# Reading the interface of a minibinder for a nucleotidyltransferase domain

The starting design was an 81-residue minibinder that laid two helices against a nucleotidyltransferase domain-containing protein from Actinomycetota. Every structure and outcome here was computed, and none was tested experimentally.

Target: MGSLPVTELRDLLTAHRAAVLDLLARRGAVNPRVFGSVARGDADTASDIDLLIELPGVRPGAELMAVLALAHELSELLGVKVDVVTNRLLRGGLSRAVQDDATPL

Starting binder: NKEVKKIVKERMKIIYKAFKDNSHEDDKEVLLKLAEYAYHSLQKLIRRLAKEYKVSEEFEEELFELARKVKKKLKKLIENN

The predicted pose of the binder on its target:
């Protein structure tokens, strides 16, 4: 009996937690949280991992480039697509819904 | 619909400006890979907005067409310097 798809992706994050946190820390990212289908428990095998972070003190242009680099590096590390966002990159209403779903990494 | 399209277009401008401002500092292969993740991020934004504002499938496809145009523009920017 296989586990649910969300538990598979959650287990992947747990198994690589130290490496994930190290990559985030190297770029000054703090308060990583998972949201979206993985956090809600309705992810399937095609689902992305959605990650919310903070990049304190980073300019908006540099923020986007750092977010994209993290998405790339985390996707390579985990072997699944990772989408990385900050509150500034989410529109206000979407940010509130995201924070209601979000759980600490 | 006007609000959703405005949000998407604003993000497209932010993405393009970021790549234009930073294209000299990285390897072209790296920048092309980052452009793929920028396109993915824009698609995710479109899907989130479409769900939140319950836009039609036709309008959502219109937004995805805009996203594909940004992908093409980024590729040209990176390859041409």
């Amino acid at each position: 009996m296989g586990s649910l798809p969300v538990t598979e992706l959650r287990d992947l994050l747990t198994a690589h937690r130290a490496a994930v946190l190290d990559l985030l820390a190297r770029r000054g990212a703090v308060n990583p949280r998972v949201f979206g289908s993985v956090a809600r428990g309705d992810a399937d095998t095609a689902s992305d991992i959605d990650l919310l972070i903070e990049l304190p003190g980073v300019r908006p242009g540099a923020e986007l480039m750092a977010v994209l680099a993290l998405a790339h590096e985390l996707s390579e590390l985990l072997g699944v697509k990772v989408d990385v966002v900050t509150n500034r990159l989410l529109r206000g209403g979407l940010s509130r819904a995201v924070q209601d779903d979000a759980t600490p990494l | 619909n006007k609000e959703v399209k405005k949000i998407v277009k604003e993000r497209m401008k932010i993405i393009y400006k970021a790549f234009k401002d930073n294209s000299h500092e990285d390897d072209k292969e790296v920048l092309l890979k980052l452009a793929e993740y920028a396109y993915h991020s824009l698609q995710k934004l479109i899907r989130r907005l479409a769900k939140e504002y319950k836009v039609s499938e036709e309008f959502e496809e219109e937004l995805f067409e805009l996203a594909r145009k940004v992908k093409k523009k980024l590729k040209k920017l990176i390859e041409n310097n």

Binder helix 1 touched target Leu64, Met65, Leu68, Leu89 and Arg91. Helix 2 ran from target Leu68 and His72, across an acidic patch (Asp48, Asp50 and Asp83), to Leu94. Each variant was built on the running best and compared with it. Below, residues belong to the binder unless labelled as the target's.

## Arg11Lys, Ile15Trp, Phe19Met and Ala38Gly

Arg11 hydrogen-bonded to the backbone of target Leu89, while Ile15, Phe19 and Ala38 together covered target Leu64, Met65 and Leu68. Here's what these swaps did: they sharply lowered predicted affinity. No reliable binding position emerged, so contacts cannot explain it. Tryptophan may have crowded the interface, or glycine weakened the helix.

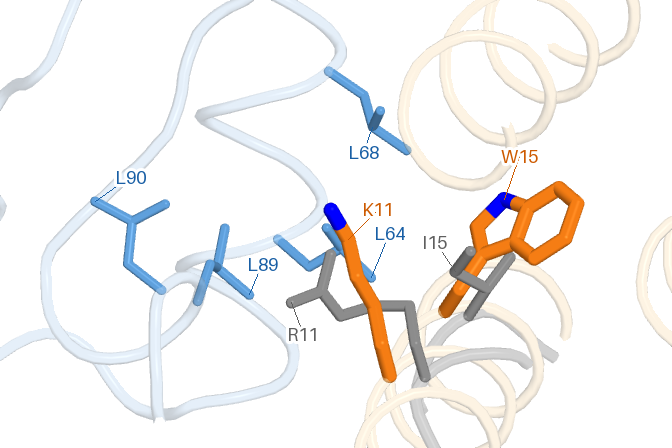
Arg11Lys and Ile15Trp with target Leu64, Leu68, Leu89 and Leu90; old side chains are gray, new ones orange and target residues blue. The close-ups each come from a single predicted structure, whose polar contacts are dashed; a bond that most other predictions lack is treated as absent in the text.

## Glu52Phe

Glu52, on helix 2, rested against target Leu94. Relative to the running best, Glu52Phe was predicted to bind better. The ring covered target Gly93, Leu94 and Ala97, a nonpolar patch that presumably suited it better than a carboxylate. This became the running best.

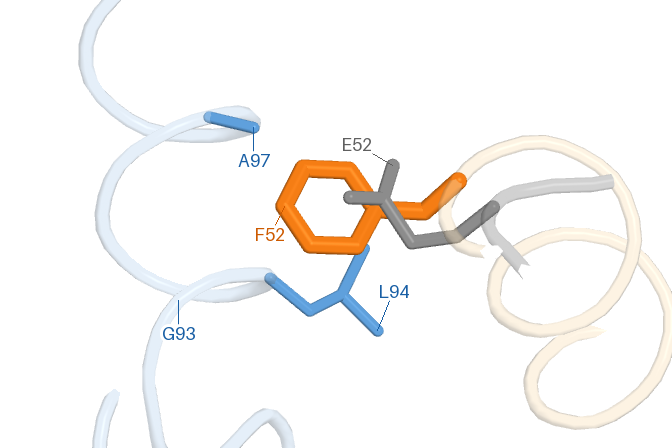
Glu52Phe with target Gly93, Leu94 and Ala97.

## His40Phe and Leu45Phe

On helix 2, His40 hydrogen-bonded to target Asp48 and touched Lys81, while Leu45 grazed target Leu94. The pair produced tighter predicted binding. Phe40 gave up the hydrogen bond but lay against target Asp48, Lys81 and Asp83. Phe45 brushed target Leu89, Leu90 and Leu94, and Leu49 lost its steady contact. Broader coverage may explain the gain, though neither swap was isolated. Both were kept.

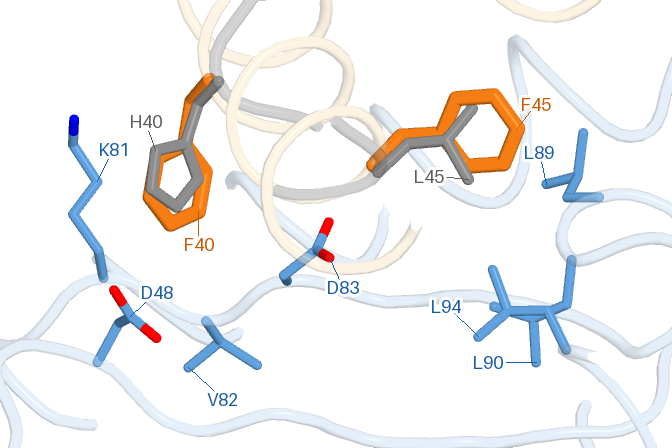
His40Phe and Leu45Phe with target Asp48, Lys81, Asp83, Leu89, Leu90 and Leu94.

## Lys5Arg and Arg11Gln

On helix 1, Lys5 had no steady target contact, and Arg11 held the backbone of target Leu89. This form gripped the target about as tightly in the prediction. Arg5 stayed uninvolved, Gln11 only skimmed target Leu89 and Arg91, and Ile7 left target Arg91. The lost hydrogen bond seemed dispensable, or was offset by Leu49 regaining target Leu94. Neither swap was kept.

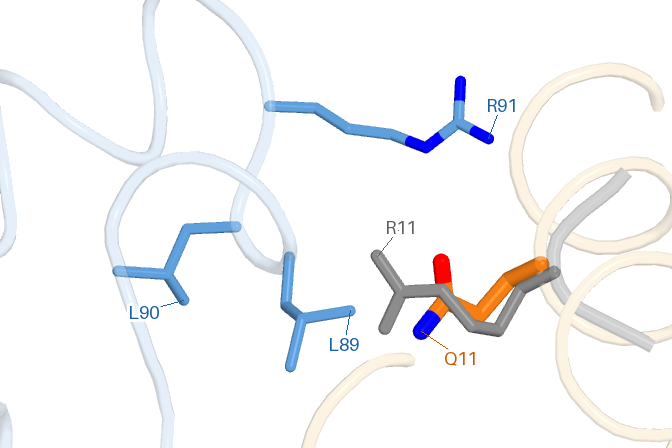
Arg11Gln with target Leu89, Leu90 and Arg91.

## Leu34Asn and Arg48Ala

Leu34 sat on target Leu68. Further along helix 2, Arg48 formed salt bridges with target Asp50 and Asp83 and touched Phe35 and Leu94. Predicted binding under these swaps was severely impaired. Ala48 retained only target Leu94, and Asn34 put a polar amide against target Leu68. Either the lost charge pairing or that mismatch could be responsible.

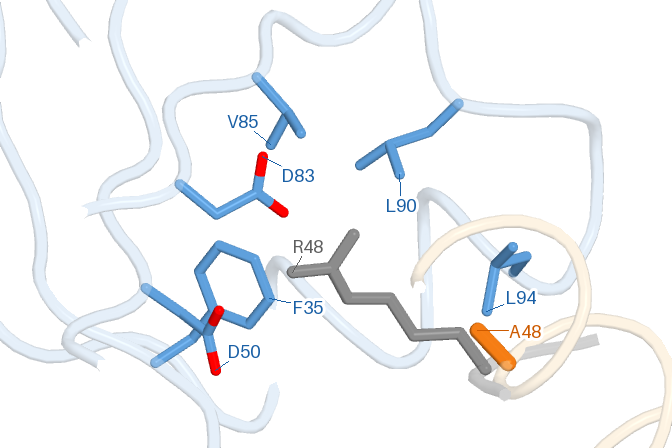
Arg48Ala with target Phe35, Asp50, Asp83 and Leu94.

## Arg11Leu, Asn22Asp, Leu31Phe and Lys51Glu

Arg11 bonded to target Leu89, Asn22 touched target Met65, Leu31 grazed it, and Lys51 sat near the like-charged target Arg40. Together the swaps greatly lowered predicted affinity. Leu11 lost the hydrogen bond, Asp22 placed a charge against target Met65, and Phe31 and Glu51 made no steady contact. Removing the apparent repulsion did not rescue the set, and no single cause stood out.

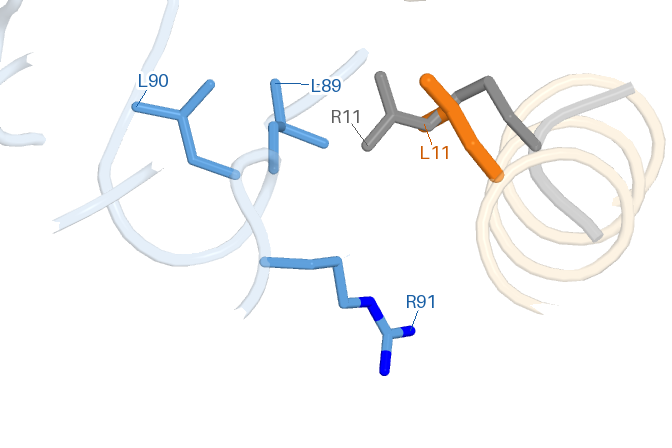
Arg11Leu with target Leu89, Leu90 and Arg91.

## Lys33Tyr, Tyr37Met, Phe40Val and Phe45Leu

Along helix 2, Lys33 touched target His72, and Tyr37 spanned target Ala71, His72, Ser75 and Lys81. Phe40 covered target Asp48, Lys81 and Asp83, while Phe45 brushed nearby leucines. Relative to the running best, this variant was predicted to bind far worse. Tyr33 gained a hydrogen bond to target His72, Met37 shifted toward target Leu68, and Leu45 kept its light contacts. Val40 lost touch, however, and Ser41 lost a hydrogen bond to target Asp83, suggesting a looser fit at the acidic patch.

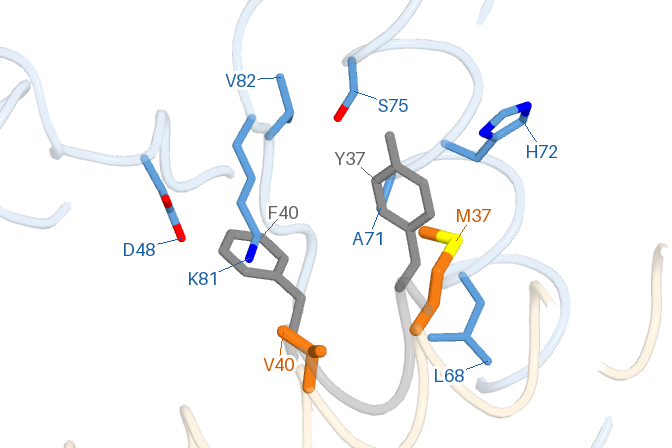
Tyr37Met and Phe40Val with target Asp48, Leu68, Ala71, His72, Ser75 and Lys81.

## Asp26Tyr and Val30Phe

Neither Asp26, in the loop, nor Val30, on helix 2, steadily touched the target. The two swaps produced roughly equivalent predicted binding. Tyr26 reached target Met65 and Phe30 reached target His72, but these contacts were perhaps too peripheral to matter. The running best stood.

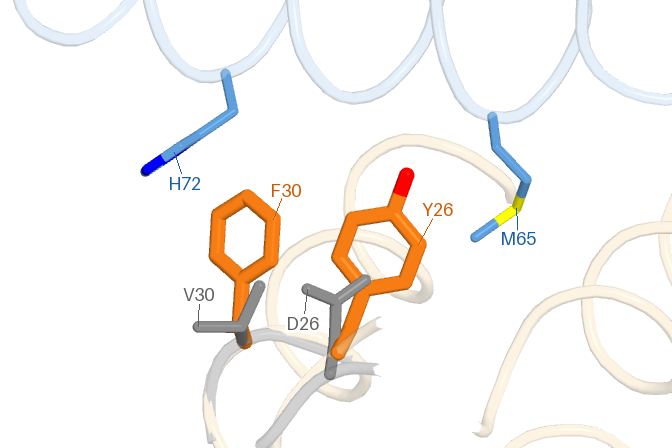
Val30Phe and Asp26Tyr with target Met65 and His72.

## Tyr37Met and Gln43Lys

Tyr37 lay across target Ala71, His72, Ser75 and Lys81, while Gln43 had no steady partner. This form was computed to grip about as tightly and was not kept. Met37 traded target Ser75 and Lys81 for Leu68, and Lys43 stayed uninvolved. Methionine thus seemed tolerable, pointing to the other swaps in the earlier Tyr37Met variant.

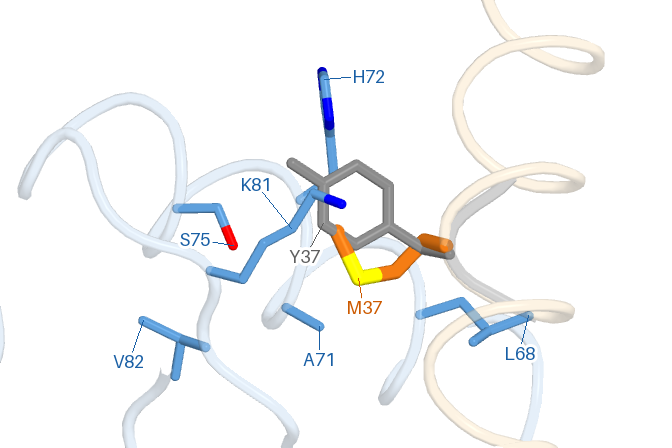
Tyr37Met with target Leu68, Ala71, His72, Ser75 and Lys81.

## Arg11Gln and Leu34Phe

Arg11 held the backbone of target Leu89, and Leu34 rested on target Leu68. Predicted binding under this pair was badly impaired. Yet Gln11 hydrogen-bonded to target Leu89 and Arg91, and Phe34 touched target Met65, Leu68, Ala69 and His72, so the new contacts don't explain the drop. Since Arg11Gln had been tolerated earlier, Phe34 was the likelier cause, perhaps through excess bulk.

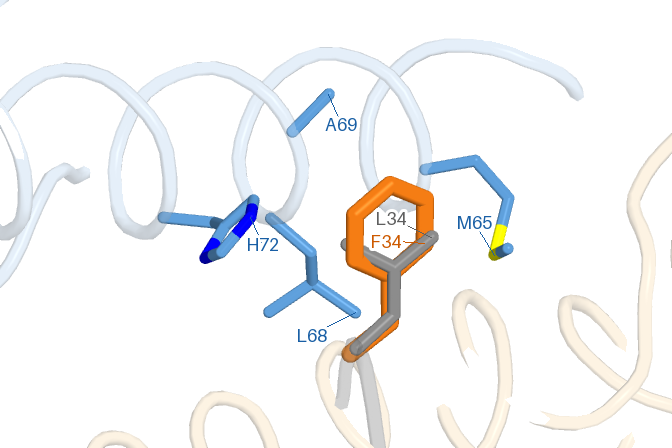
Leu34Phe with target Met65, Leu68, Ala69 and His72.

## Ile7Asp, Ala38Phe, Lys51Tyr and Phe52Thr

Ile7 touched target Arg91, Ala38 met target Leu68, Lys51 neighboured target Arg40, and Phe52 covered target Gly93, Leu94 and Ala97. The effect was a steep fall in predicted affinity. The complex was too uncertain to read contacts from. Plausibly, Phe38 did not fit an alanine's space, and Thr52 surrendered useful nonpolar coverage.

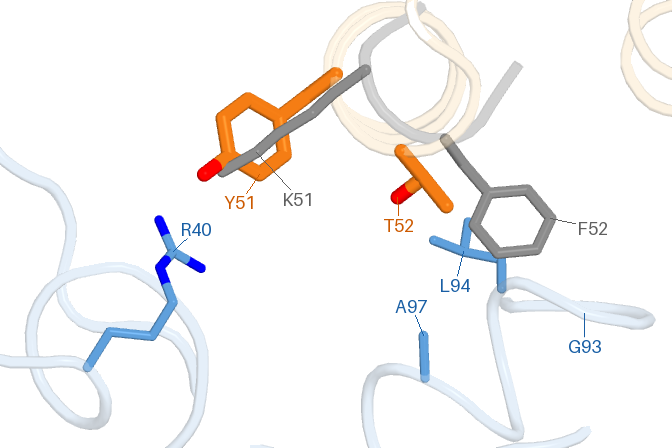
Phe52Thr and Lys51Tyr with target Arg40, Gly93, Leu94 and Ala97.

## Val30Phe

Val30 had no lasting contact with the target. Relative to the running best, Val30Phe alone was predicted to bind about the same. The ring again reached target His72, apparently adding little, and was not carried forward.

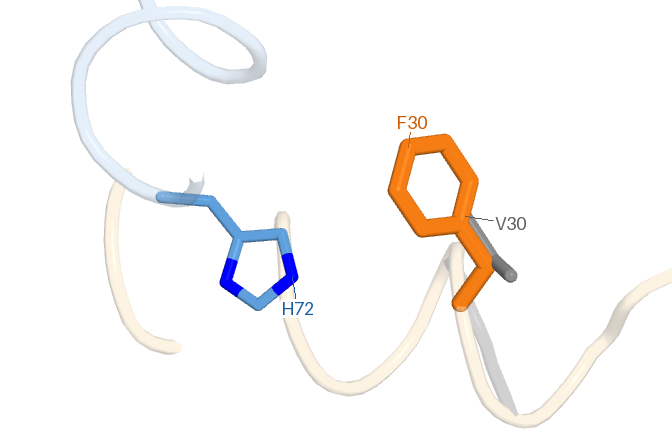
Val30Phe with target His72.

## Ile14Phe, Ala18Ser, Asn22His and Asp26Tyr

On helix 1, Ile14 grazed target Leu64, Ala18 touched target Leu64 and Met65, and Asn22 met target Met65. Asp26 had no steady partner. Together the swaps produced tighter predicted binding.

Phe14 covered target Pro60, Gly61 and Leu64, and Ser18 touched target Gly61 and Leu64. His22 lay against target Gly61, Ala62 and Met65, hydrogen-bonding to the Ala62 backbone, while Tyr26 reached target Met65. The first turn of a helix has unpaired backbone groups, and engaging this part of the target probably helped, though no swap can take sole credit. All four were kept.

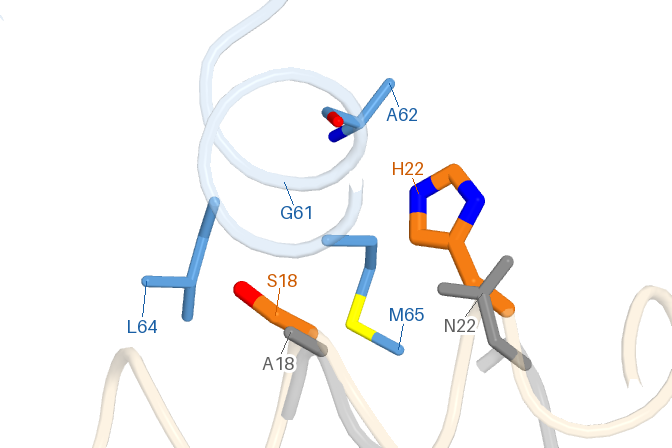
Asn22His and Ala18Ser with target Gly61, Ala62, Leu64 and Met65.

## His22Pro, Lys33Arg, Phe45Leu and Leu49Gln

His22 bonded to target Ala62, Lys33 touched target His72, Phe45 skimmed target Leu89, Leu90 and Arg91, and Leu49 grazed target Leu94. This form gripped less tightly in the prediction. Pro22, which cannot donate a hydrogen bond, lost contact, and Leu45 brushed only target Leu89. These losses apparently outweighed a salt bridge from Arg33 to target Glu76 and a hydrogen bond from Gln49 to the target Leu90 backbone.

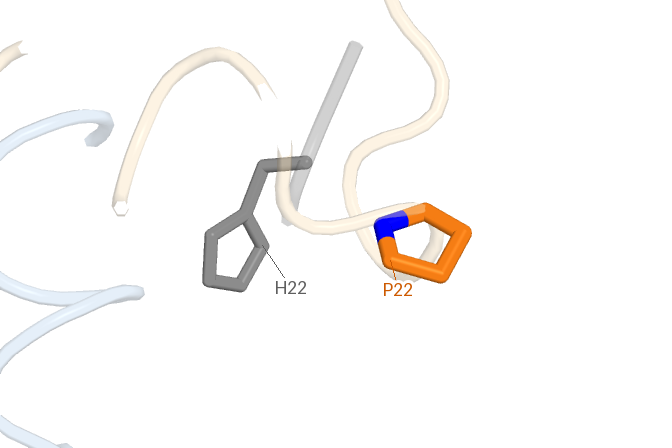
His22Pro, with the old binder laid onto the new pose and no target residue close enough to draw.

## Lys33Ala, Ser41Ala, Arg48Asp and Leu49Arg

Lys33 touched target His72, Ser41 hydrogen-bonded to target Asp83, Arg48 paired with target Asp50 and Asp83, and Leu49 grazed target Leu94. Predicted binding under these swaps was heavily impaired. Ala33 kept its contact and Arg49 bonded to the backbone of target Leu90 and Arg91, but Ala41 lost its hydrogen bond and Asp48 both salt bridges. Glu10 also lost its salt bridge to target Arg91. Putting an acid beside the acidic patch was the likeliest problem, consistent with the Arg48Ala variant.

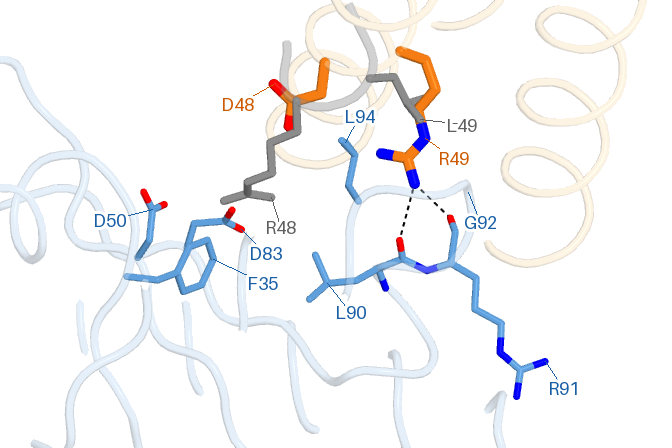
Arg48Asp and Leu49Arg with target Phe35, Asp50, Asp83, Leu90, Arg91 and Leu94.

## Phe52Tyr

Phe52 covered target Gly93, Leu94 and Ala97. Here's what Phe52Tyr did: it left predicted affinity about unchanged. Tyr52 kept target Gly93 and Leu94 but not Ala97, suggesting that the aromatic ring mattered most. Phe52 stayed.

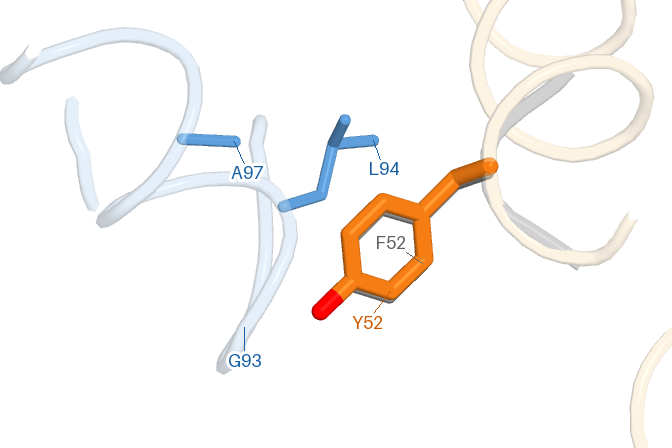
Phe52Tyr with target Gly93, Leu94 and Ala97.

## The best design and what this target wants

The overall best carried Ile14Phe, Ala18Ser, Asn22His, Asp26Tyr, His40Phe, Leu45Phe and Glu52Phe. It had a confidently modelled interface and was predicted to bind far better than the start.

Final binder: NKEVKKIVKERMKFIYKSFKDHSHEYDKEVLLKLAEYAYFSLQKFIRRLAKFYKVSEEFEEELFELARKVKKKLKKLIENN

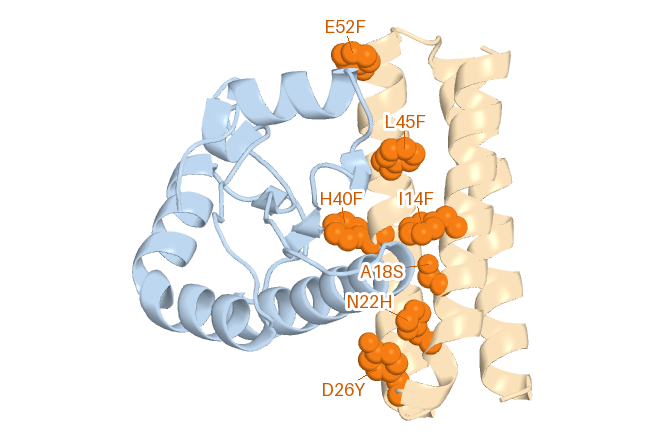
The whole final complex, with the target pale blue, the binder pale orange and side chains that differ from the start as orange spheres.

The predictions favor nonpolar coverage on both sides of a charged centre. The clearest preference was an aromatic ring at binder position 52, over target Gly93 and Leu94. At the acidic patch, they favor keeping Arg48, with Lys44 and Ser41 as further modelled partners, and the Phe40 and Phe45 pair alongside. Around target Pro60 to Met65, they favor Phe14, Ser18, His22 and Tyr26 as a group. Ile15, Phe19, Leu34 and Ala38 supplied the nonpolar face against target Leu64 and Leu68, while position 37 seemed to accept tyrosine or methionine.

The predictions argue against removing or reversing the charge at position 48, putting aspartate or proline at 22, and changing size or polarity at 34 and 38, although all of that evidence came from combined swaps. Extra contacts alone, as with Phe30, did not improve predicted binding.